The target is the recombinase RecA from Capnocytophaga, possibly a single domain of it: MSFTTQQRKELTALKGIGDVFVTRLEQMGLDSVDKLAEASVDFILSAGAAITKSTCYKNSPQARKAAEEAIYWATEKLKKENVT

The starting binder is a nanobody, numbered sequentially along its chain: QVQLQESGGGLVQPGGSLRLSCAASGFTFSDYNMSWVRQAPGEGREWVSTILHGGDSAYYADSVEGRFTIARDNVKNTLYLLMDSLKSDDTAVYYCARAPFYLDPESYKYWGQGTQVTVSS

Predicted complex (target, then binder):
């Protein structure tokens, strides 16, 4: 499974999130809005470090901020679905 | 129904090795990250290792890194834990789990029955 074309466009429009980051989310199994909304920042950083084979990734303020933005985006999409 | 069945546990001397297996069924195994979690007598559950759904990336608790290797076979729907340089502190019931997207093992939903590993001289 993977994000739809529209979802991928929305994600890459977020500050600090590019196509590589979205591909990385899919590689760690975060490939839908509901899965991304339930993820923790620490999971994204730990799985990202394993994917990139780099312990520096876990300590990156940029990676942390991107993870926070992606989770927030997903949470807000679910709130709008629940209202409607 | 998600089903997970661990095997391969047993009694081993310190410094020894064991390989644990977990047979998975009832879901598309290759779509999910998988974890090993252990519980020692009188302790809470301790996360051991997670391997991502593609099989190329894995990570470990500090207490086992360098000694344990997690692997998966997405054709046979089987998860493995190769344990080397075993210590008495590794004595526990080892559970195969379908990993969620967070690190807290108390919140995992899909578990096997567990296999006992005992490290004793």
């Amino acid at each position: 499974m993977s994000f739809t074309t529209q979802q991928r466009k929305e994600l890459t429009a977020l500050k600090g999130i590019g196509d590589v980051f979205v591909t990385r989310l899919e590689q760690m199994g975060l490939d839908s809005v509901d899965k991304l909304a339930e993820a923790s920042v620490d999971f994204i950083l730990s799985a990202g470090a394993a994917i990139t084979k780099s312990t520096c990734y876990k300590n990156s303020p940029q990676a942390r901020k991107a993870a926070e933005e992606a989770i927030y985006w997903a949470t807000e999409k679910l709130k709008k679905e629940n209202v409607t | 129904q998600v089903q997970l069945q661990e095997s391969g546990g047993g009694l081993v001397q310190p410094g020894g090795s064991l390989r644990l297996s977990c047979a998975a069924s009832g879901f598309t195994f290759s779509d999910y990250n998988m974890s090993w979690v252990r519980q020692a007598p009188g302790e809470g559950r301790e996360w051991v290792s997670t391997i991502l759904h593609g099989g190329d990336s894995a990570y470990y608790a500090d207490s086992v890194e360098g000694r344990f290797t997690i692997a998966r076979d997405n054709v046979k729907n089987t998860l493995y834990l190769l344990m080397d340089s075993l210590k008495s502190d590794d004595t526990a019931v080892y559970y195969c789990a379908r990993a969620p997207f967070y690190l807290d093992p108390e919140s995992y939903k899909y578990w096997g029955q567990g296999t006992q590993v005992t490290v004793s001289s």

Every structure and binding outcome here is a computed prediction, and none has been measured.

## Design 1: Asn33Leu, Leu103Ile

Following Asn33Leu and Leu103Ile, the complex is predicted to be less stable than with the starting binder, our first baseline. In that baseline, Asn33 in the CDR1 loop hydrogen-bonds to the backbone of target Met28, and Leu103 in CDR3 rests against target Asp42 and Phe43. The variant cannot be placed reliably, so its contacts are unknown. Leucine's side chain cannot make asparagine's hydrogen bond, which may explain part of the loss.

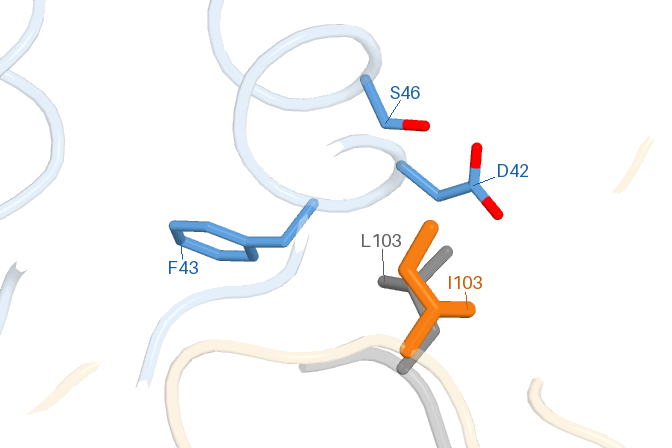
Leu103Ile beside target Asp42, Phe43 and Ser46, with the old side chain gray, the new one orange and target residues blue. Here and below, any dashes link polar atoms that lie close in one sampled model; the description keeps to bonds found in a majority of the models.

## Design 2: Leu52Thr, Phe101Ile

In our computational screen, Leu52Thr with Phe101Ile is predicted to weaken binding greatly. The baseline's Leu52, in CDR2, touches target Met28, Ala47 and Ile51. Its Phe101, in CDR3, lies against target Gly29, Leu30, Lys35, Glu38, Ala39 and Phe43 and shares a backbone hydrogen bond with Ser40. No dependable pose emerges, but both replacements are smaller and probably cover less nonpolar surface.

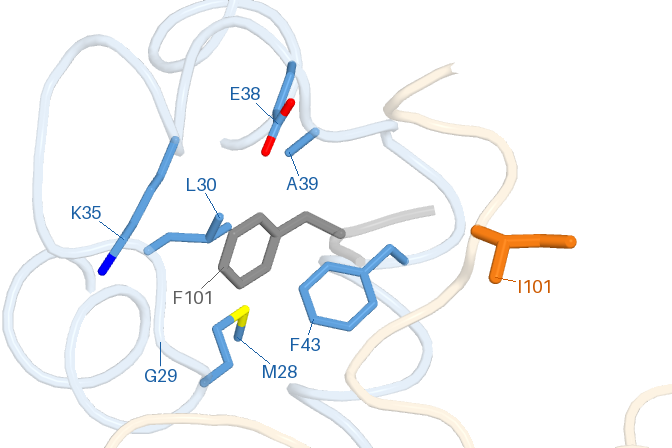
Phe101Ile, overlaid on the baseline pose, near target Leu30, Lys35 and Phe43.

## Design 3: Phe101Arg, Tyr102His

Predicted affinity with Phe101Arg and Tyr102His is severely compromised, and the bound arrangement is uncertain. Binder Tyr102 only grazes target Glu38, Ser40 and Phe43, so suspicion falls mainly on its neighbor. Arginine there would put a positive charge into a largely nonpolar site, close to target Lys35.

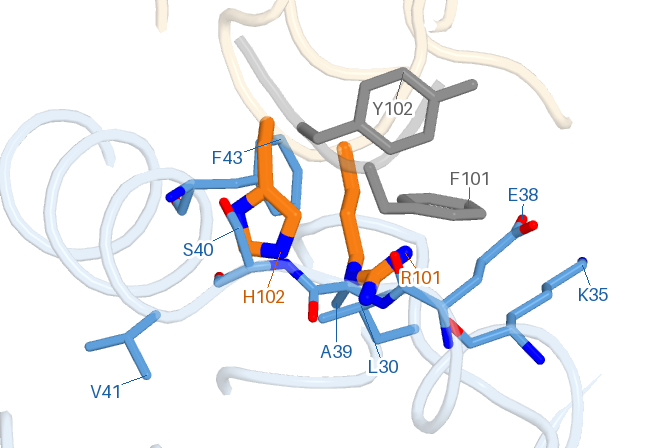
Phe101Arg and Tyr102His, overlaid on the baseline pose, near target Lys35, Glu38, Ser40 and Phe43.

## Design 4: Leu52Phe, Ser57Val

The binder carrying Leu52Phe and Ser57Val far outperforms the baseline in predicted binding. Its Phe52 keeps leucine's contacts with target Met28, Ala47 and Ile51 and also reaches Gln27. Its Val57 touches target Ala50, where serine touches both Ala50 and Ile51. Elsewhere, binder Asp56 gains a hydrogen bond to target Gln27, while binder Phe101 loses contact with target Glu38.

A larger ring and a small nonpolar side chain plausibly suit this hydrophobic helical surface, though their contributions cannot be separated. Both mutations carry forward into the new baseline.

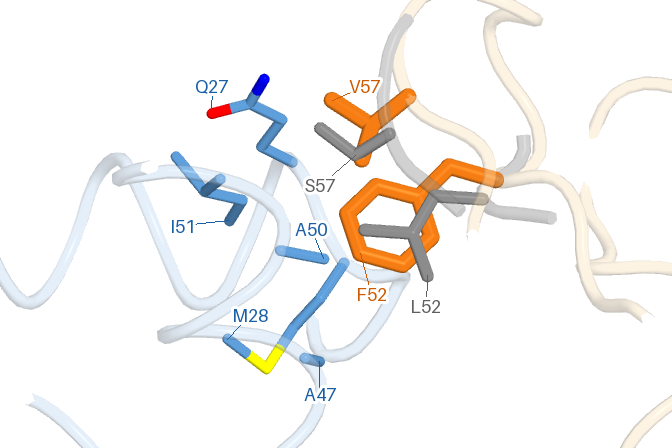
Leu52Phe and Ser57Val with target Gln27, Met28, Ala47, Ala50 and Ile51.

## Design 5: Val57His, Phe101Asn

With Val57His and Phe101Asn, modelled binding drops sharply. The binder gives up the valine against target Ala50 and the ring against target Leu30, Ala39 and Phe43. Its new contacts cannot be assigned with confidence, but polar groups are costly to bury without hydrogen-bond partners, which could matter at both sites.

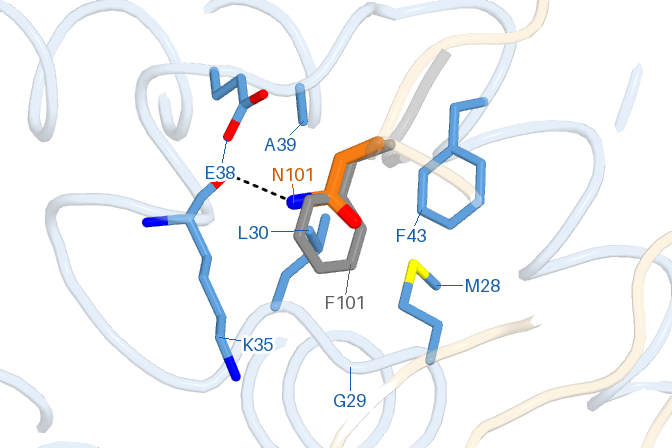
Phe101Asn among target Gly29, Leu30, Ala39 and Phe43.

## Design 6: Phe52Leu, His53Asn, Tyr59Asp

Following Phe52Leu, His53Asn and Tyr59Asp, the computed complex is much less stable and has no trustworthy geometry. All three lie in CDR2. In the baseline, Phe52 covers the patch around target Met28, His53 hydrogen-bonds to the backbone of target Glu26 and Gln27, and Tyr59 touches target Ala50. Shorter side chains may fail to reach these partners.

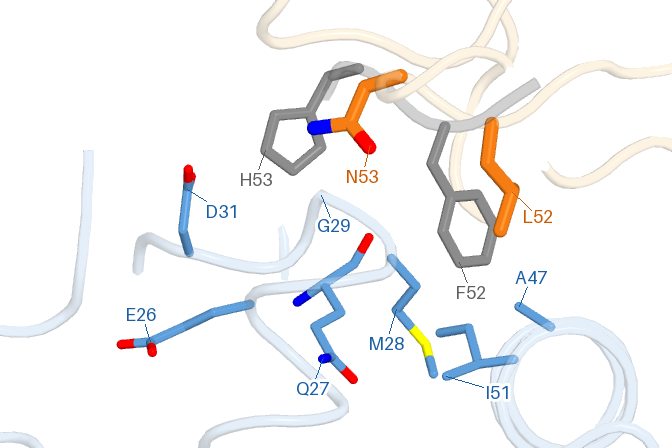
Phe52Leu and His53Asn near target Glu26, Gln27, Met28 and Ile51.

## Design 7: His53Pro, Phe101Gly

The screen predicts that His53Pro with Phe101Gly weakens binding greatly. Proline touches target Gly29 but loses histidine's hydrogen bonds to Glu26 and Gln27. Glycine still bonds through its backbone to target Ser40, yet all the ring's packing disappears. Neither that backbone link nor a new contact between binder Tyr32 and target Lys35 appears able to replace the missing side chains.

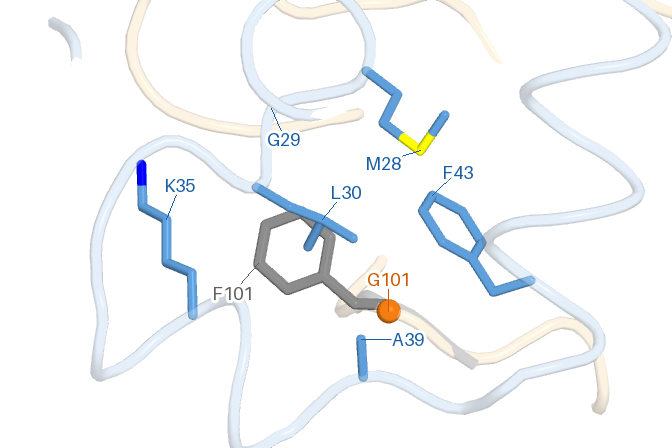
Phe101Gly with target Leu30, Lys35, Ala39 and Phe43.

## Design 8: Asp31Ser, Pro100Ser, Leu103Asn

Predicted affinity with Asp31Ser, Pro100Ser and Leu103Asn is improved. The clearest change is at binder position 103: leucine leans on target Asp42 and Phe43, whereas asparagine hydrogen-bonds to the Asp42 backbone and to Ser46. Binder position 31 keeps its backbone bond to target Lys35, and position 100 still only brushes target Phe43. Binder Asp56 and Tyr102 also settle against target Gln27 and Ser40, respectively.

A neutral amide seems well matched to this polar stretch of helix, although the serines may contribute too. All three mutations join the baseline.

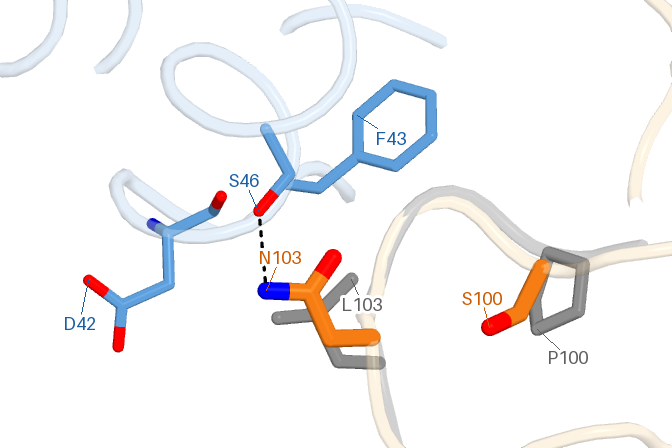
Leu103Asn and Pro100Ser beside target Asp42, Phe43 and Ser46.

## Design 9: Val57Tyr, Asn103Glu

On trying Val57Tyr and Asn103Glu, binding drops, according to the model. Glutamate keeps a hydrogen bond to target Ser46 and forms a salt bridge with target Lys58, but it loses the bond to the Asp42 backbone and sits near that residue's negative charge. Tyrosine trades target Ala50 for Gln27 while retaining Ile51, and binder Phe52, His53 and Asp56 each lose an interaction with that glutamine. Repulsion, crowding or both may outweigh the salt bridge.

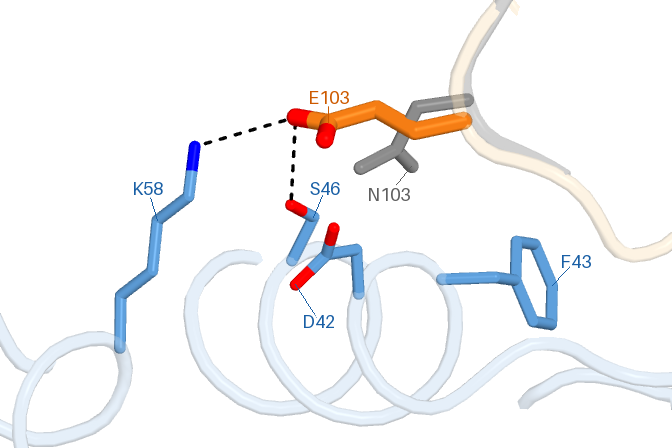
Asn103Glu with target Asp42, Phe43, Ser46 and Lys58.

## Design 10: Phe52Ile, Phe101Trp, Tyr102Ser

This binder, carrying Phe52Ile, Phe101Trp and Tyr102Ser, falls far short of the baseline in predicted binding. Tryptophan retains phenylalanine's contacts and adds target Glu38, while serine merely skims target Ser40. Isoleucine keeps target Met28 and gains Phe43 but gives up Gln27, Ala47 and Ile51. Binder His53 and Asp56 also lose their hydrogen bonds to the target, so the damage may lie largely in CDR2.

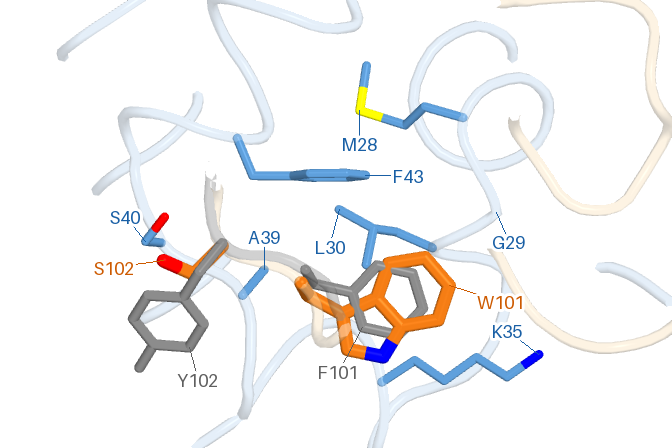
Phe101Trp and Tyr102Ser near target Leu30, Lys35, Ser40 and Phe43.

## Design 11: Phe52Tyr, His53Pro, Phe101Tyr

Following Phe52Tyr, His53Pro and Phe101Tyr, the modelled complex is far less stable. Binder Tyr52 keeps the same partners, while Tyr101 loses target Gly29. Proline cannot donate hydrogen bonds to the backbone of target Glu26 and Gln27. Binder Asp56 also lets go of Gln27, and Val57 of target Ala50. A disturbed CDR2 is a likely contributor, but the added hydroxyls may cost something too.

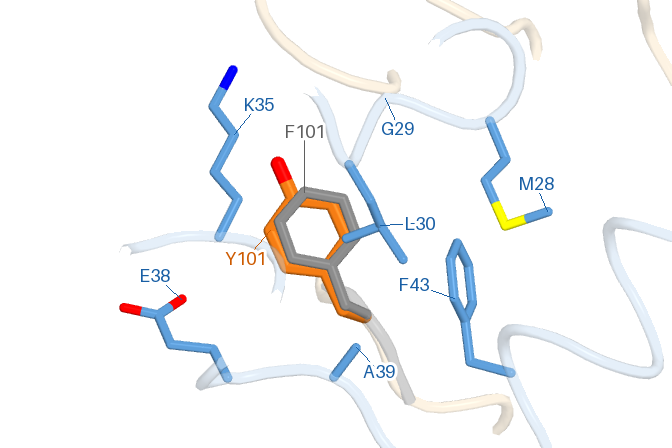
Phe101Tyr among target Gly29, Leu30, Lys35 and Phe43.

## Design 12: His53Leu, Asp56Glu

In the screen, His53Leu with Asp56Glu is predicted to weaken binding severely. Leucine still touches target Gly29 but cannot bond to the Glu26 and Gln27 backbone. Glutamate, just one carbon longer than aspartate, loses target Gln27 and finds no lasting partner. Binder Phe52 slips off Gln27 too. Since binder Phe101 keeps its contacts, the result suggests that the polar network of CDR2 matters in itself.

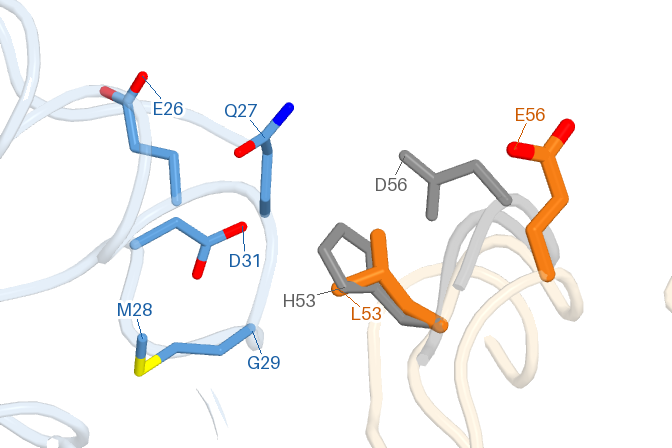
His53Leu and Asp56Glu beside target Glu26, Gln27 and Gly29.

## Design 13: Asn33Trp, Tyr102Phe

Expected affinity with Asn33Trp and Tyr102Phe is heavily compromised, and the model finds no convincing placement. Phenylalanine removes only a hydroxyl from the side chain beside target Ser40. Tryptophan is the more drastic change, putting a bulky double ring where a small amide bonds to the backbone of target Met28, and it may simply not fit.

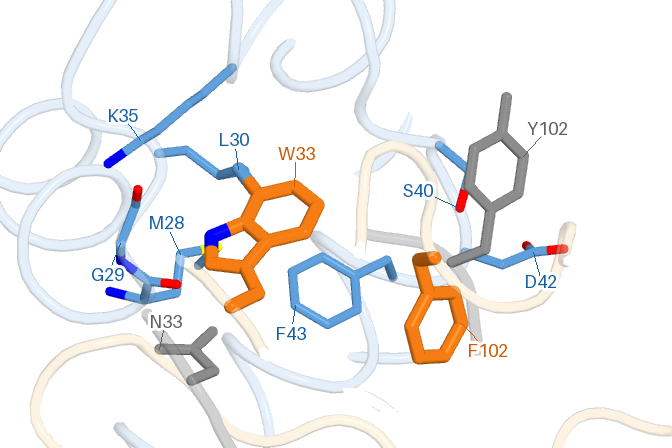
Asn33Trp and Tyr102Phe near target Met28, Gly29, Ser40 and Phe43.

## Design 14: Ser100Val, Phe101Tyr

Carrying Ser100Val and Phe101Tyr, the binder greatly underperforms the baseline in computed binding. Valine, like serine, hardly meets target Phe43, and tyrosine preserves phenylalanine's partners. The only losses are packing of binder His53 against target Gly29 and of binder Asp56 against target Gln27. These small changes do not explain so large a drop.

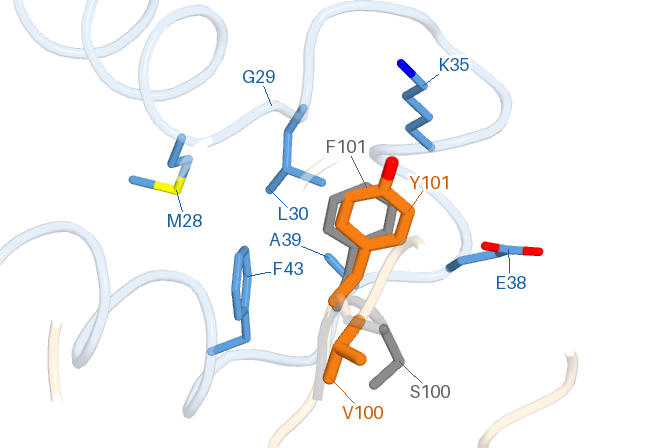
Phe101Tyr and Ser100Val with target Leu30, Lys35, Ala39 and Phe43.

## Design 15: Ser31Glu, Phe101Ser

With Ser31Glu and Phe101Ser, modelled binding falls steeply, and the pose is unresolved. Binder Ser31 bonds to target Lys35 through its backbone, which glutamate could in principle also do. The likelier cause is at binder position 101, where serine is too small and polar to cover the surface between target Leu30 and Phe43.

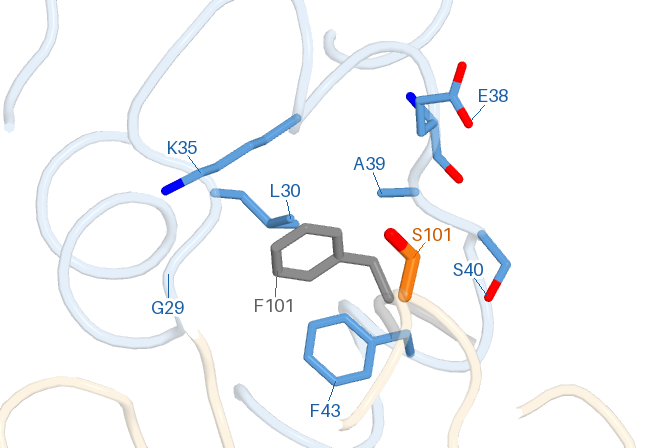
Phe101Ser near target Leu30, Ala39, Ser40 and Phe43.

## Design 16: Ser31Thr, Asn33Pro, Tyr102Arg

Following Ser31Thr, Asn33Pro and Tyr102Arg, the complex is predicted to be much less stable. Threonine keeps the backbone bond to target Lys35, and arginine stays against target Ser40 while adding a hydrogen bond to the Glu38 backbone. Proline, however, loses the bond to target Met28, and binder Phe52 and Asp56 disengage from target Gln27. These losses apparently outweigh the gains, which include extra packing by binder His53 and Asn103.

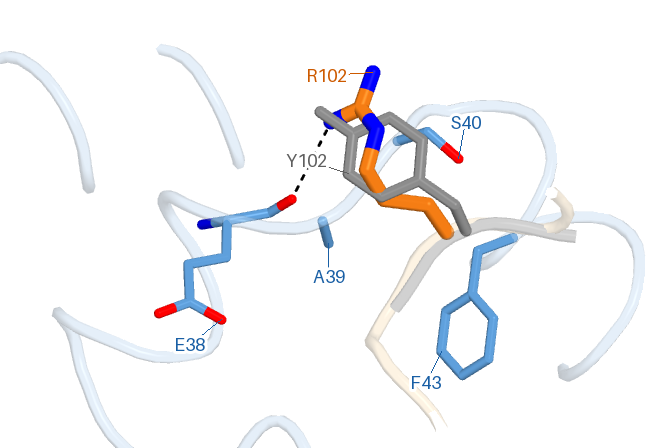
Tyr102Arg beside target Glu38, Ala39, Ser40 and Phe43.

## Design 17: Tyr102Gly, Asn103Phe

Our screen predicts far weaker binding for Tyr102Gly with Asn103Phe. Phenylalanine lies against target Asp42 and Ser46 without asparagine's hydrogen bonds, and glycine scarcely reaches target Ser40. Farther away, binder Ser31 loses its bond to target Lys35, and binder His53 and Asp56 lose some packing. Missing polar bonds and a more flexible CDR3 could both contribute.

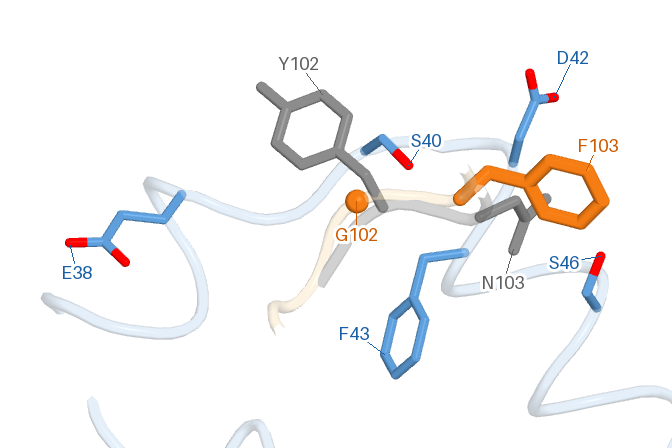
Asn103Phe and Tyr102Gly near target Ser40, Asp42, Phe43 and Ser46.

## What the predictions favor

The best binder overall is design 8, predicted to bind far better than the start. It carries Asp31Ser, Leu52Phe, Ser57Val, Pro100Ser and Leu103Asn, and its interface is modelled with confidence.

Its sequence is: QVQLQESGGGLVQPGGSLRLSCAASGFTFSSYNMSWVRQAPGEGREWVSTIFHGGDVAYYADSVEGRFTIARDNVKNTLYLLMDSLKSDDTAVYYCARASFYNDPESYKYWGQGTQVTVSS

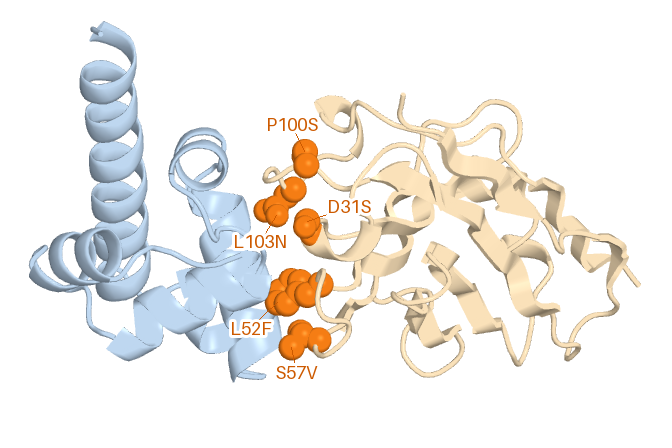
The whole final complex, with the target pale blue, the binder pale orange and side chains that differ from the start as orange spheres.

The predictions favor two hydrophobic anchors on the binder. Phe101 lies among target Gly29, Leu30, Lys35, Ala39 and Phe43, its backbone bonded to Ser40. Phe52, supported by Val57 and Tyr59, covers the target patch of Met28, Ala47, Ala50 and Ile51. Every design that replaces either phenylalanine fares far worse, even with another aromatic residue, although each also carries other mutations.

Around these anchors, the predictions favor polar side chains of suitable length: binder Asn33 for the backbone of target Met28, His53 for the backbone of target Glu26 and Gln27, Asp56 for target Gln27, and a neutral Asn103 for target Asp42 and Ser46. Serines at binder positions 31 and 100 and tyrosine at 102 fit this arrangement, with less evidence for their individual roles. The changes to avoid, on these predictions, are shrinking or adding polarity to the anchors, putting proline or large nonpolar residues in place of the hydrogen-bonding side chains, and probably adding bulk at binder position 57 or a negative charge beside target Asp42.